Mutating a nanobody against immunity protein Imm1

The target is the bacterial immunity protein Imm1.

Target sequence: MVHMSAPDDKFREVWVEAPEGQSLCALINGDVGWLMYLRESGDAGFSSRNPDYDGDPKATVEYCLSNGQRDEYPRLWALPVSTVERAVEFFRAKHAPPPFITWHNDSGDGTNIPPMD

Starting nanobody, numbered sequentially rather than by an antibody scheme: QVQLVETGGGLVQPGGSLRLSCTASGFTISSSSMNWVRQAPGKGLEWLSGINAISGKTYYVDSVKGRFTISRDNAKNTLYLQMNSLQPDDTAVYFCARGNPFLVGLIERFAYWGQGTQVTVSS

Computed backbone of the complex, before any changes:
């Protein structure tokens, strides 16, 4: 019989490491998720935003990390889980920040990730 | 250039208190999770506490919860650890470490560490 549908299974934490040093992290809560792209170890990096979100600007999404940490982040940062999974697969294949994601520079260094052509 | 410098360590008697400081340069501490980690003699690294950059929410390992308090002063670019009720097994080198803005307590992913400050709890 299936072990699926347990409420605690809705939280996922996915890391993909490129041999060149960059990494992508996805945090997932059920139907939504959120991405971080790190250029190297210790990078403050880039995190995803959802410019299509038009709901409550004060709403949050909770994520549970594998070490038991629980944090809430704005719902307006959260993407459909299918988009998050597509982004993870892109990074596995290309070792580059997925160009269909809107990235926010969390490092403050002024660099940008080029948009998809 | 990212730099972290810990100060405030020293010798203290059991039951005493110390306040550690970690001054950062080369980045704004409000843009990163900040963490305290210790290494007791002959032991591995132990994560103690962290503060999430975005939420400001604080986290503690159970062994220090209620005795240690992490805080930051963003205007001074400084992280603090207030340590109360110190006992001999708190003797260690204490490090501050920079994480990314959203992830606290992942020691293996910290790339920027201070040089550490010695805390010795002894009669």
């Amino acid at each position: 019989m299936v072990h699926m549908s347990a409420p605690d299974d809705k939280f996922r934490e996915v890391w993909v490491e490129a041999p060149e040093g960059q990494s992508l992290c996805a945090l997932i809560n059920g139907d939504v998720g959120w991405l971080m792209y790190l250029r190297e170890s210790g990078d403050a990096g880039f995190s995803s935003r959802n410019p299509d979100y038009d709901g409550d600007p004060k709403a949050t999404v909770e994520y549970c990390l594998s070490n038991g940490q629980r944090d809430e982040y704005p719902r307006l940062w959260a993407l459909p889980v299918s988009t998050v999974e597509r982004a993870v697969e892109f990074f596995r294949a290309k070792h580059a920040p997925p160009p269909f994601i809107t990235w926010h520079n969390d490092s403050g260094d002024g660099t940008n990730i080029p948009p998809m052509d | 250039q990212v730099q972290l410098v810990e100060t405030g360590g020293g010798l203290v008697q059991p039951g005493g208190s110390l306040r550690l400081s970690c001054t950062a340069s080369g980045f704004t501490i409000s843009s990163s999770s900040m963490n305290w980690v210790r290494q007791a003699p002959g032991k591995g690294l132990e994560w103690l506490s962290g503060i999430n950059a975005i939420s400001g929410k604080t986290y503690y390992v159970d062994s220090v919860k209620g005795r240690f308090t992490i805080s930051r002063d963003n205007a001074k670019n400084t992280l603090y650890l207030q340590m109360n009720s110190l006992q001999p097994d708190d003797t260690a080198v204490y490090f501050c470490a920079r994480g990314n803005p959203f992830l606290v307590g992942l020691i293996e992913r910290f790339a920027y560490w201070g040089q550490g400050t010695q805390v010795t709890v002894s009669s």

All structures and binding outcomes here are computed predictions, not measurements.

1. Mutating serine 55 to tyrosine, in the nanobody's CDR2 loop, leaves predicted binding about the same. The serine only grazes target Asp71, whereas the tyrosine lies against target Glu72 and hydrogen bonds to its backbone. These added contacts bring no evident benefit, so the starting design remains the parent sequence, the best so far and the basis for the next step.

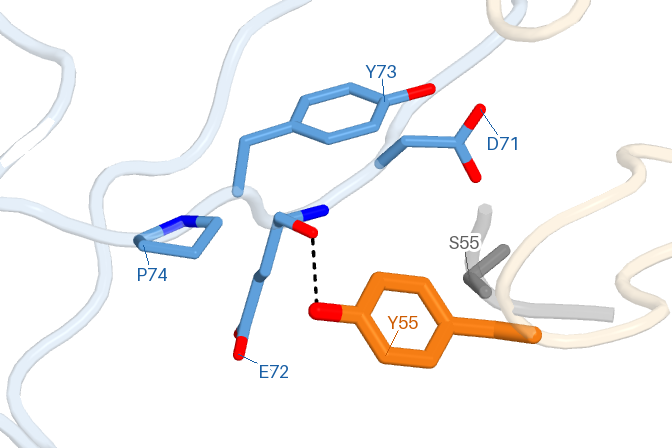
Serine 55 to tyrosine beside target Asp71, Glu72 and Tyr73, with the old side chain gray, the new one orange and target residues blue. The close-ups each come from a single predicted structure, whose polar contacts are dashed; the text follows the consensus of the predictions, so the two can differ.

2. Changing phenylalanine 102 to tyrosine, in CDR3, is predicted to be harmless but no improvement. Either ring sits among target Trp34, Met36, Ser47, Tyr73 and Asp106. Tyrosine also reaches target Trp77 and hydrogen bonds to Ser47 and Asp106, which may only repay the cost of taking its hydroxyl out of water. Phenylalanine stays.

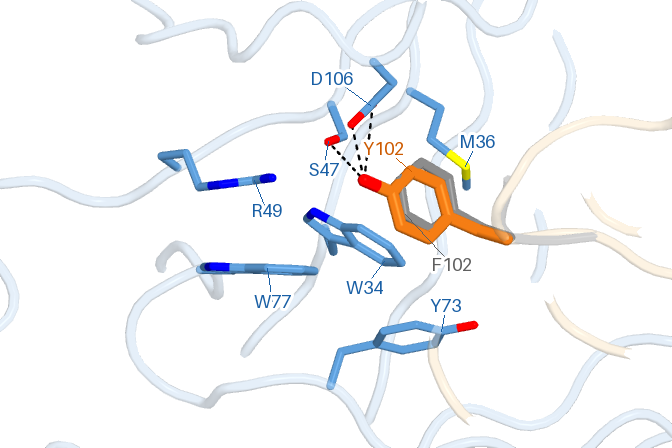
Phenylalanine 102 to tyrosine, with target Trp34, Met36, Ser47, Tyr73, Trp77 and Asp106.

3. The CDR3 mutation arginine 109 to leucine makes little difference to predicted binding. Leucine keeps the contact with target Trp15 and gives up a salt bridge to Glu17, while gaining contact with Leu38 and a backbone hydrogen bond to Gly42. Gains and losses plausibly cancel, and the parent sequence is unchanged.

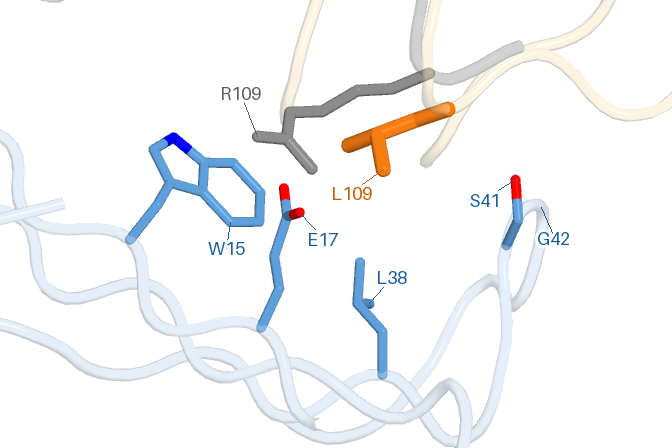
Arginine 109 to leucine, with target Trp15, Glu17, Leu38 and Gly42.

4. With leucine 103 changed to lysine in CDR3, the nanobody is predicted to bind better. Leucine rests against target Trp15, Met36 and Leu65. Lysine instead runs alongside target Leu65 and Asn67, forming a salt bridge with Glu13 and a hydrogen bond to Ser66. A long chain with a charged tip probably suits this meeting of nonpolar and acidic surfaces. The binder's Phe102 also shifts, exchanging its packing against target Tyr73 and Asp106 for Trp15 and Cys25. This variant becomes the parent sequence.

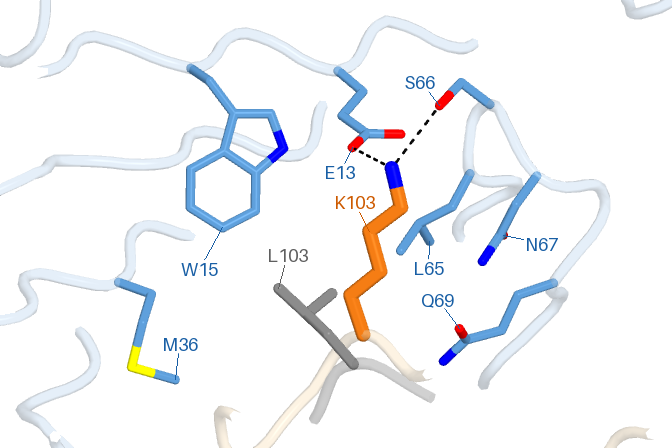
Leucine 103 to lysine, with target Glu13, Trp15, Met36, Leu65, Ser66 and Asn67.

5. Predicted binding is far weaker after mutating phenylalanine 102 to glutamate. In the parent sequence, the ring occupies a hydrophobic pocket formed by target Trp15, Cys25, Leu27, Trp34, Met36 and Leu65. The variant docks differently, with glutamate hydrogen bonded to target His104 and near the like charge of Asp106. Burying a carboxylate in the pocket is probably too costly, and the mutation is dropped.

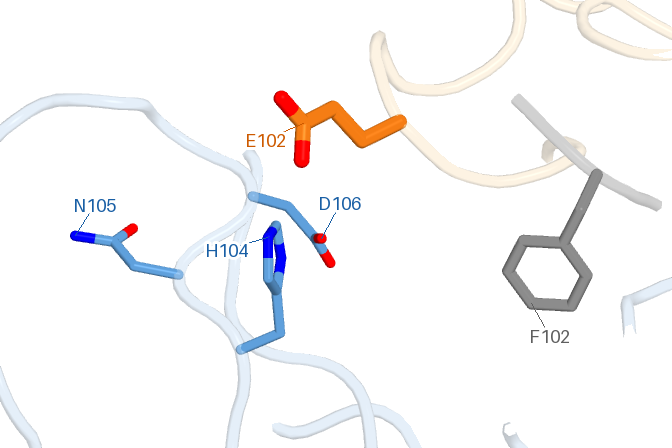
Phenylalanine 102 to glutamate near target His104 and Asp106, with the old binder overlaid on the new pose.

6. Shortening tyrosine 59 to alanine, in CDR2, is predicted to be very harmful. The tyrosine leans on target Gln69 and hydrogen bonds to Asp71 and the backbone of Arg70. A methyl group cannot replace these interactions, which may be why no reliable binding arrangement emerges. Tyrosine is retained.

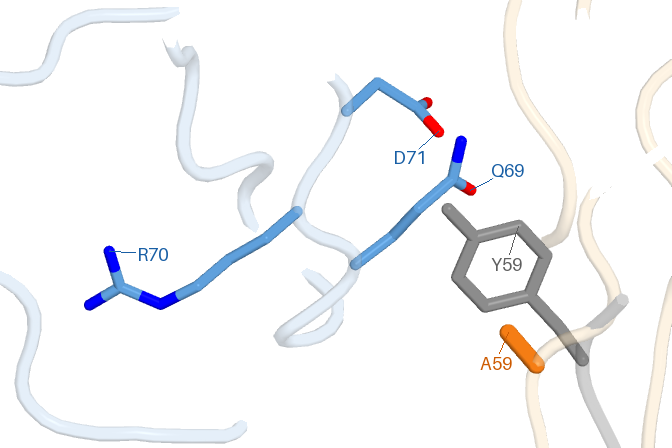
Tyrosine 59 to alanine, with target Gln69, Arg70 and Asp71.

7. A variant taking proline 101 to tryptophan, in CDR3, is predicted to bind worse. Proline touches target Met36 and Ala44, whereas tryptophan reaches Leu27, Trp34, Met36 and Leu65, possibly competing with the binder's own Phe102. The nanobody shifts, gaining some contacts but losing those of its Asn52 and Ile54 with target Tyr73. The parent sequence keeps proline.

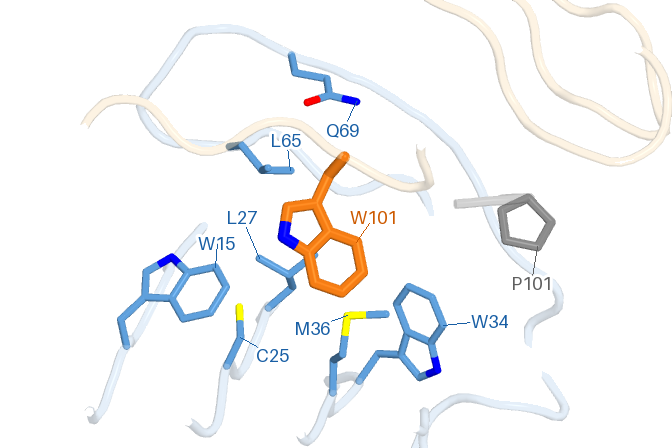
Proline 101 to tryptophan near target Leu27, Trp34, Met36 and Leu65, with the old binder overlaid on the new pose.

8. Enlarging valine 104 to tryptophan, in CDR3, makes predicted binding far weaker. Valine engages target Asn67 and Gln69 through its backbone hydrogen bonds, while the variant cannot be placed on the target with confidence. The bulky indole may keep that backbone from approaching closely. Valine stays.

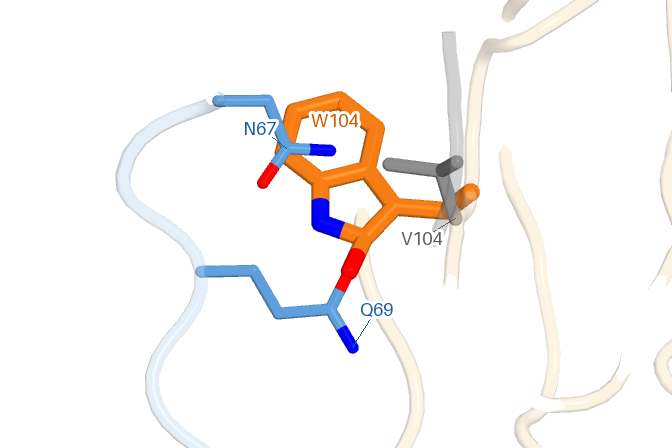
Valine 104 to tryptophan, with target Asn67 and Gln69.

9. Changing arginine 109 to lysine is predicted to be harmless, with no gain. Lysine preserves the salt bridge to target Glu17, although the backbone hydrogen bond to target Ser41 disappears. Together with step 3, this suggests a tolerant position. The parent sequence retains arginine.

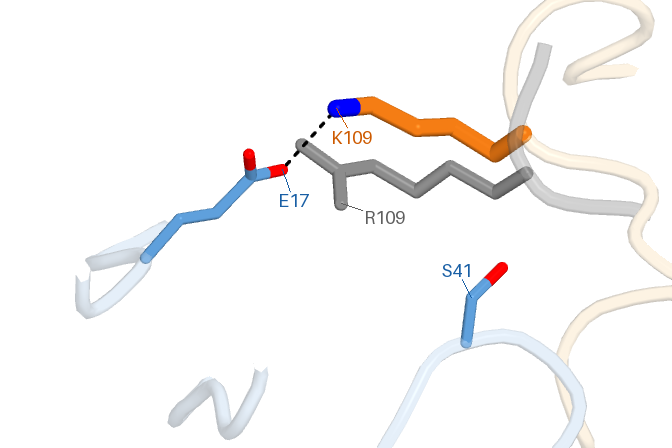
Arginine 109 to lysine, with target Glu17 and Ser41.

10. The CDR2 mutation asparagine 52 to tryptophan gives a nanobody predicted to bind far worse. The compact amide hydrogen bonds to target Asp71 and Tyr73. Tryptophan probably neither fits the space nor reproduces those bonds, though the modelled complex is too uncertain to show this. The mutation is discarded.

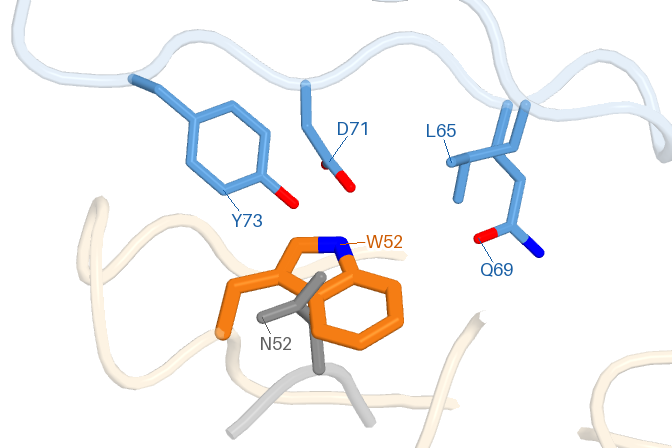
Asparagine 52 to tryptophan, with target Leu65, Gln69, Asp71 and Tyr73.

11. Predicted binding holds steady on trimming alanine 111 to glycine in CDR3. Alanine rests against target Ser41, while glycine merely brushes Ser41 and Gly42. The backbone of binder Arg109 switches its hydrogen bond from target Ser41 to Gly42. The methyl group seems dispensable, but its removal is not carried forward.

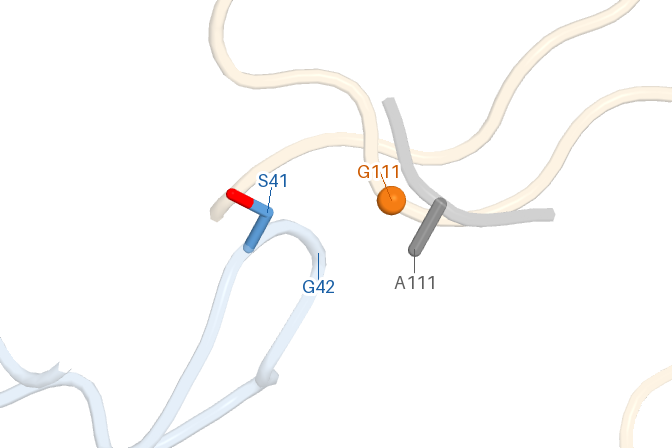
Alanine 111 to glycine, with target Ser41 and Gly42.

12. Mutating phenylalanine 102 to isoleucine is predicted to be harmful. The nanobody adopts another pose, in which isoleucine lies against target Gln69 and makes backbone hydrogen bonds to Asn67 and Gln69, without the ring's pocket contacts. Since tyrosine is tolerated in step 2, the site appears to need aromatic size and shape beyond simple hydrophobicity. Phenylalanine is kept.

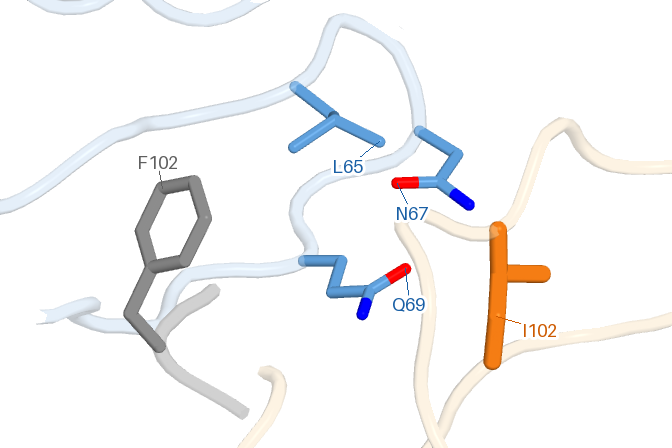
Phenylalanine 102 to isoleucine near target Leu65, Asn67 and Gln69, with the old binder overlaid on the new pose.

13. In CDR1, changing serine 31 to glycine leaves predicted binding essentially unchanged. Serine skims target Ala44, Asp106 and Ser107, and glycine stays in faint contact with Ala44 and Asp106. Binder Arg109 loses its backbone bond to target Ser41 at no apparent cost. The parent sequence stands.

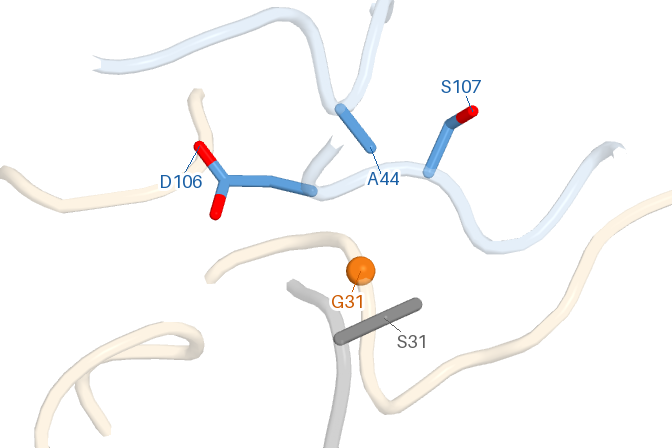
Serine 31 to glycine, with target Ala44, Asp106 and Ser107.

14. Predicted binding is stronger after mutating serine 55 to threonine. In the current parent sequence, serine hydrogen bonds to target Asp71, whereas threonine settles against target Tyr73. Its extra methyl group probably supplies useful contact with that ring, unlike the tyrosine of step 1, which meets target Glu72. Thr55 joins Lys103 in the new parent sequence.

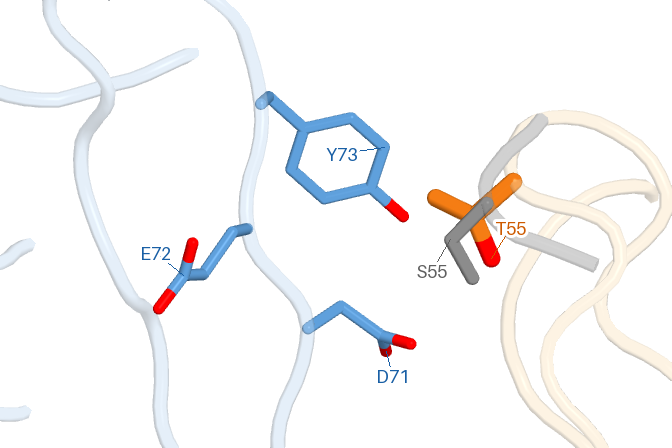
Serine 55 to threonine, with target Asp71, Glu72 and Tyr73.

15. Extending valine 104 to isoleucine weakens predicted binding. The backbone hydrogen bonds to target Asn67 and Gln69 survive, and the side chain adds contact with Gln69, so the contacts do not explain the loss. Limited room would fit both this result and step 8. Valine remains.

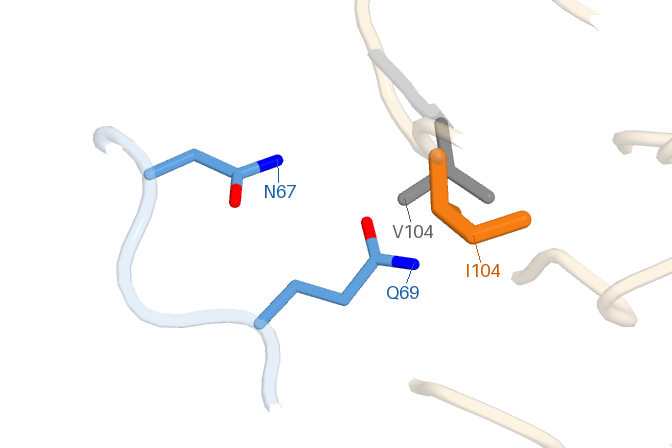
Valine 104 to isoleucine, with target Asn67 and Gln69.

16. With glycine 105 mutated to arginine in CDR3, the design is predicted to bind worse. Glycine has no persistent target contact, and arginine only just reaches target Asn67. The cause may therefore lie within the loop, where glycine allows backbone angles that other residues disfavor. The mutation is set aside.

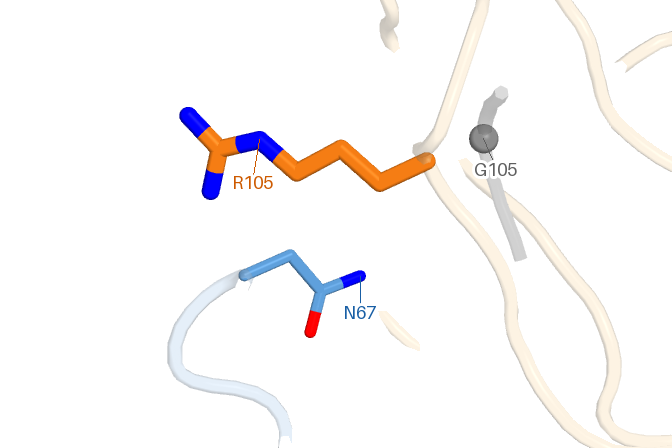
Glycine 105 to arginine, with target Asn67.

17. The mutation lysine 103 to phenylalanine is predicted to be harmful. The salt bridge to target Glu13 and hydrogen bond to Ser66 give way to contacts with Trp15, Cys25, Leu27, Met36 and Leu65. This is the pocket used by binder Phe102, which moves toward target Trp34, Ser47 and Asp106. Binder Lys57 and Arg98 also lose their bonds to the target backbone. The lost polar contacts and rearrangement probably outweigh the new packing, and lysine stays.

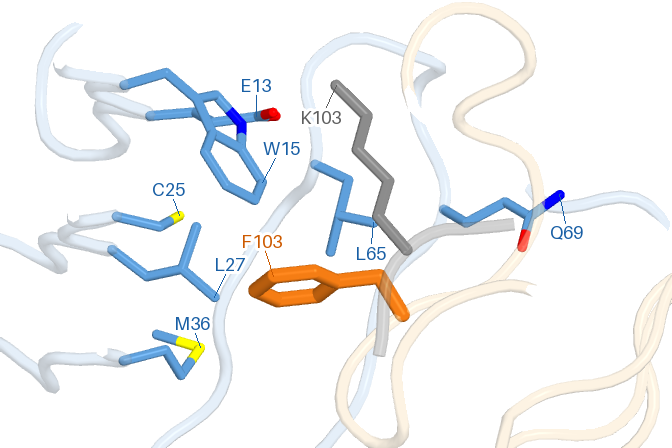
Lysine 103 to phenylalanine, with target Glu13, Trp15, Cys25, Leu27, Met36 and Leu65.

18. Reducing tyrosine 59 to glycine leaves predicted binding far weaker. It removes the side chain that engages target Gln69, Arg70 and Asp71, and no dependable pose is found. The agreement with step 6 suggests that this tyrosine is an anchor, and the parent sequence keeps it.

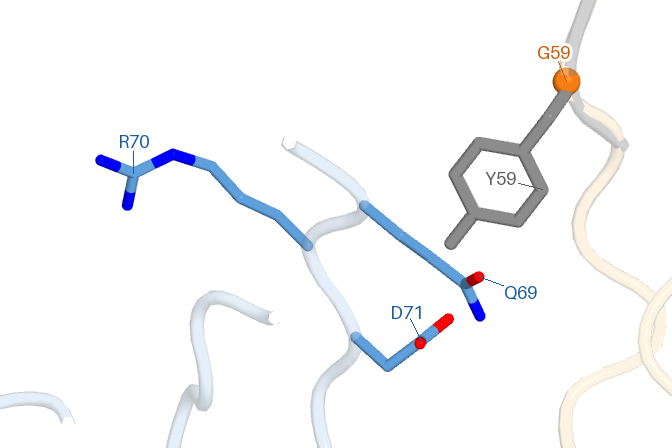
Tyrosine 59 to glycine near target Gln69, Arg70 and Asp71, with the variant overlaid on the earlier pose.

19. On changing serine 33 to glycine in CDR1, the nanobody is predicted to bind far better. Neither residue makes lasting contact with the target, so direct interactions offer no explanation. Glycine may give the neighboring loops room or freedom to settle, but this is conjecture. The mutation is kept.

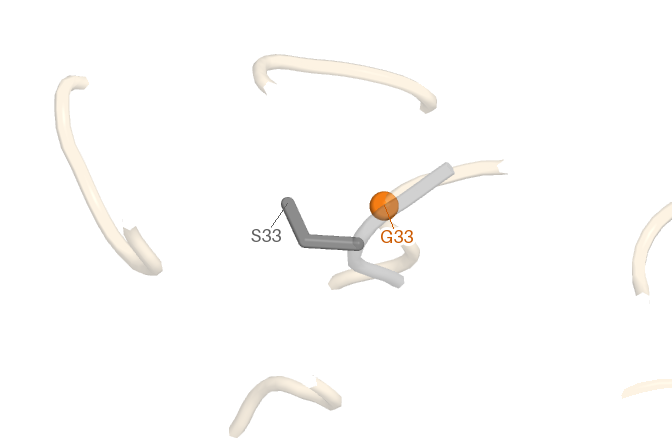
Serine 33 to glycine, with no target residue close enough to be drawn.

The best design overall combines leucine 103 to lysine, serine 55 to threonine and serine 33 to glycine. It is predicted to bind far better than the starting nanobody, and its interface is modelled with confidence.

Final sequence: QVQLVETGGGLVQPGGSLRLSCTASGFTISSSGMNWVRQAPGKGLEWLSGINAITGKTYYVDSVKGRFTISRDNAKNTLYLQMNSLQPDDTAVYFCARGNPFKVGLIERFAYWGQGTQVTVSS

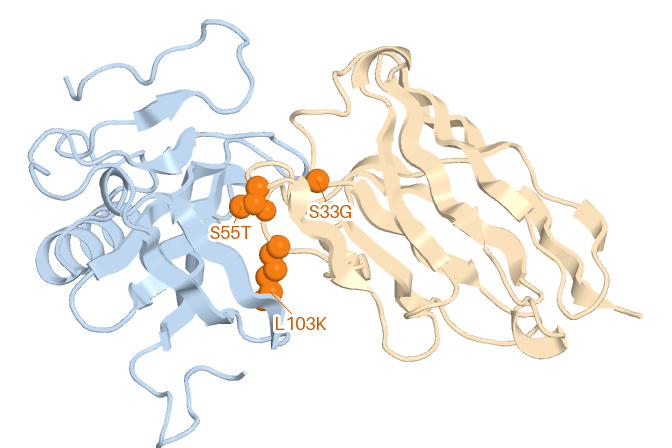
The final complex, with the target pale blue, the binder pale orange and side chains that differ from the start as orange spheres.

Against Imm1, the predictions favor an aromatic residue at binder position 102, where phenylalanine fills the pocket of target Trp15, Cys25, Leu27, Met36 and Leu65. Beside it, they favor lysine at 103 to pair with target Glu13, and a compact valine at 104 whose backbone bonds to target Asn67 and Gln69. In CDR2, they favor Asn52 and Tyr59 for hydrogen bonding along the target strand from Gln69 to Tyr73, with Thr55 against the Tyr73 ring. Glycine is preferred at binder positions 33 and 105, although it makes no steady target contact there, while positions 31, 109 and 111 tolerate the substitutions tried.

The binder changes predicted to be harmful are an acidic or aliphatic residue at 102, a competing ring at 101 or 103, added bulk at 52, 104 or 105, and removal of the Tyr59 side chain.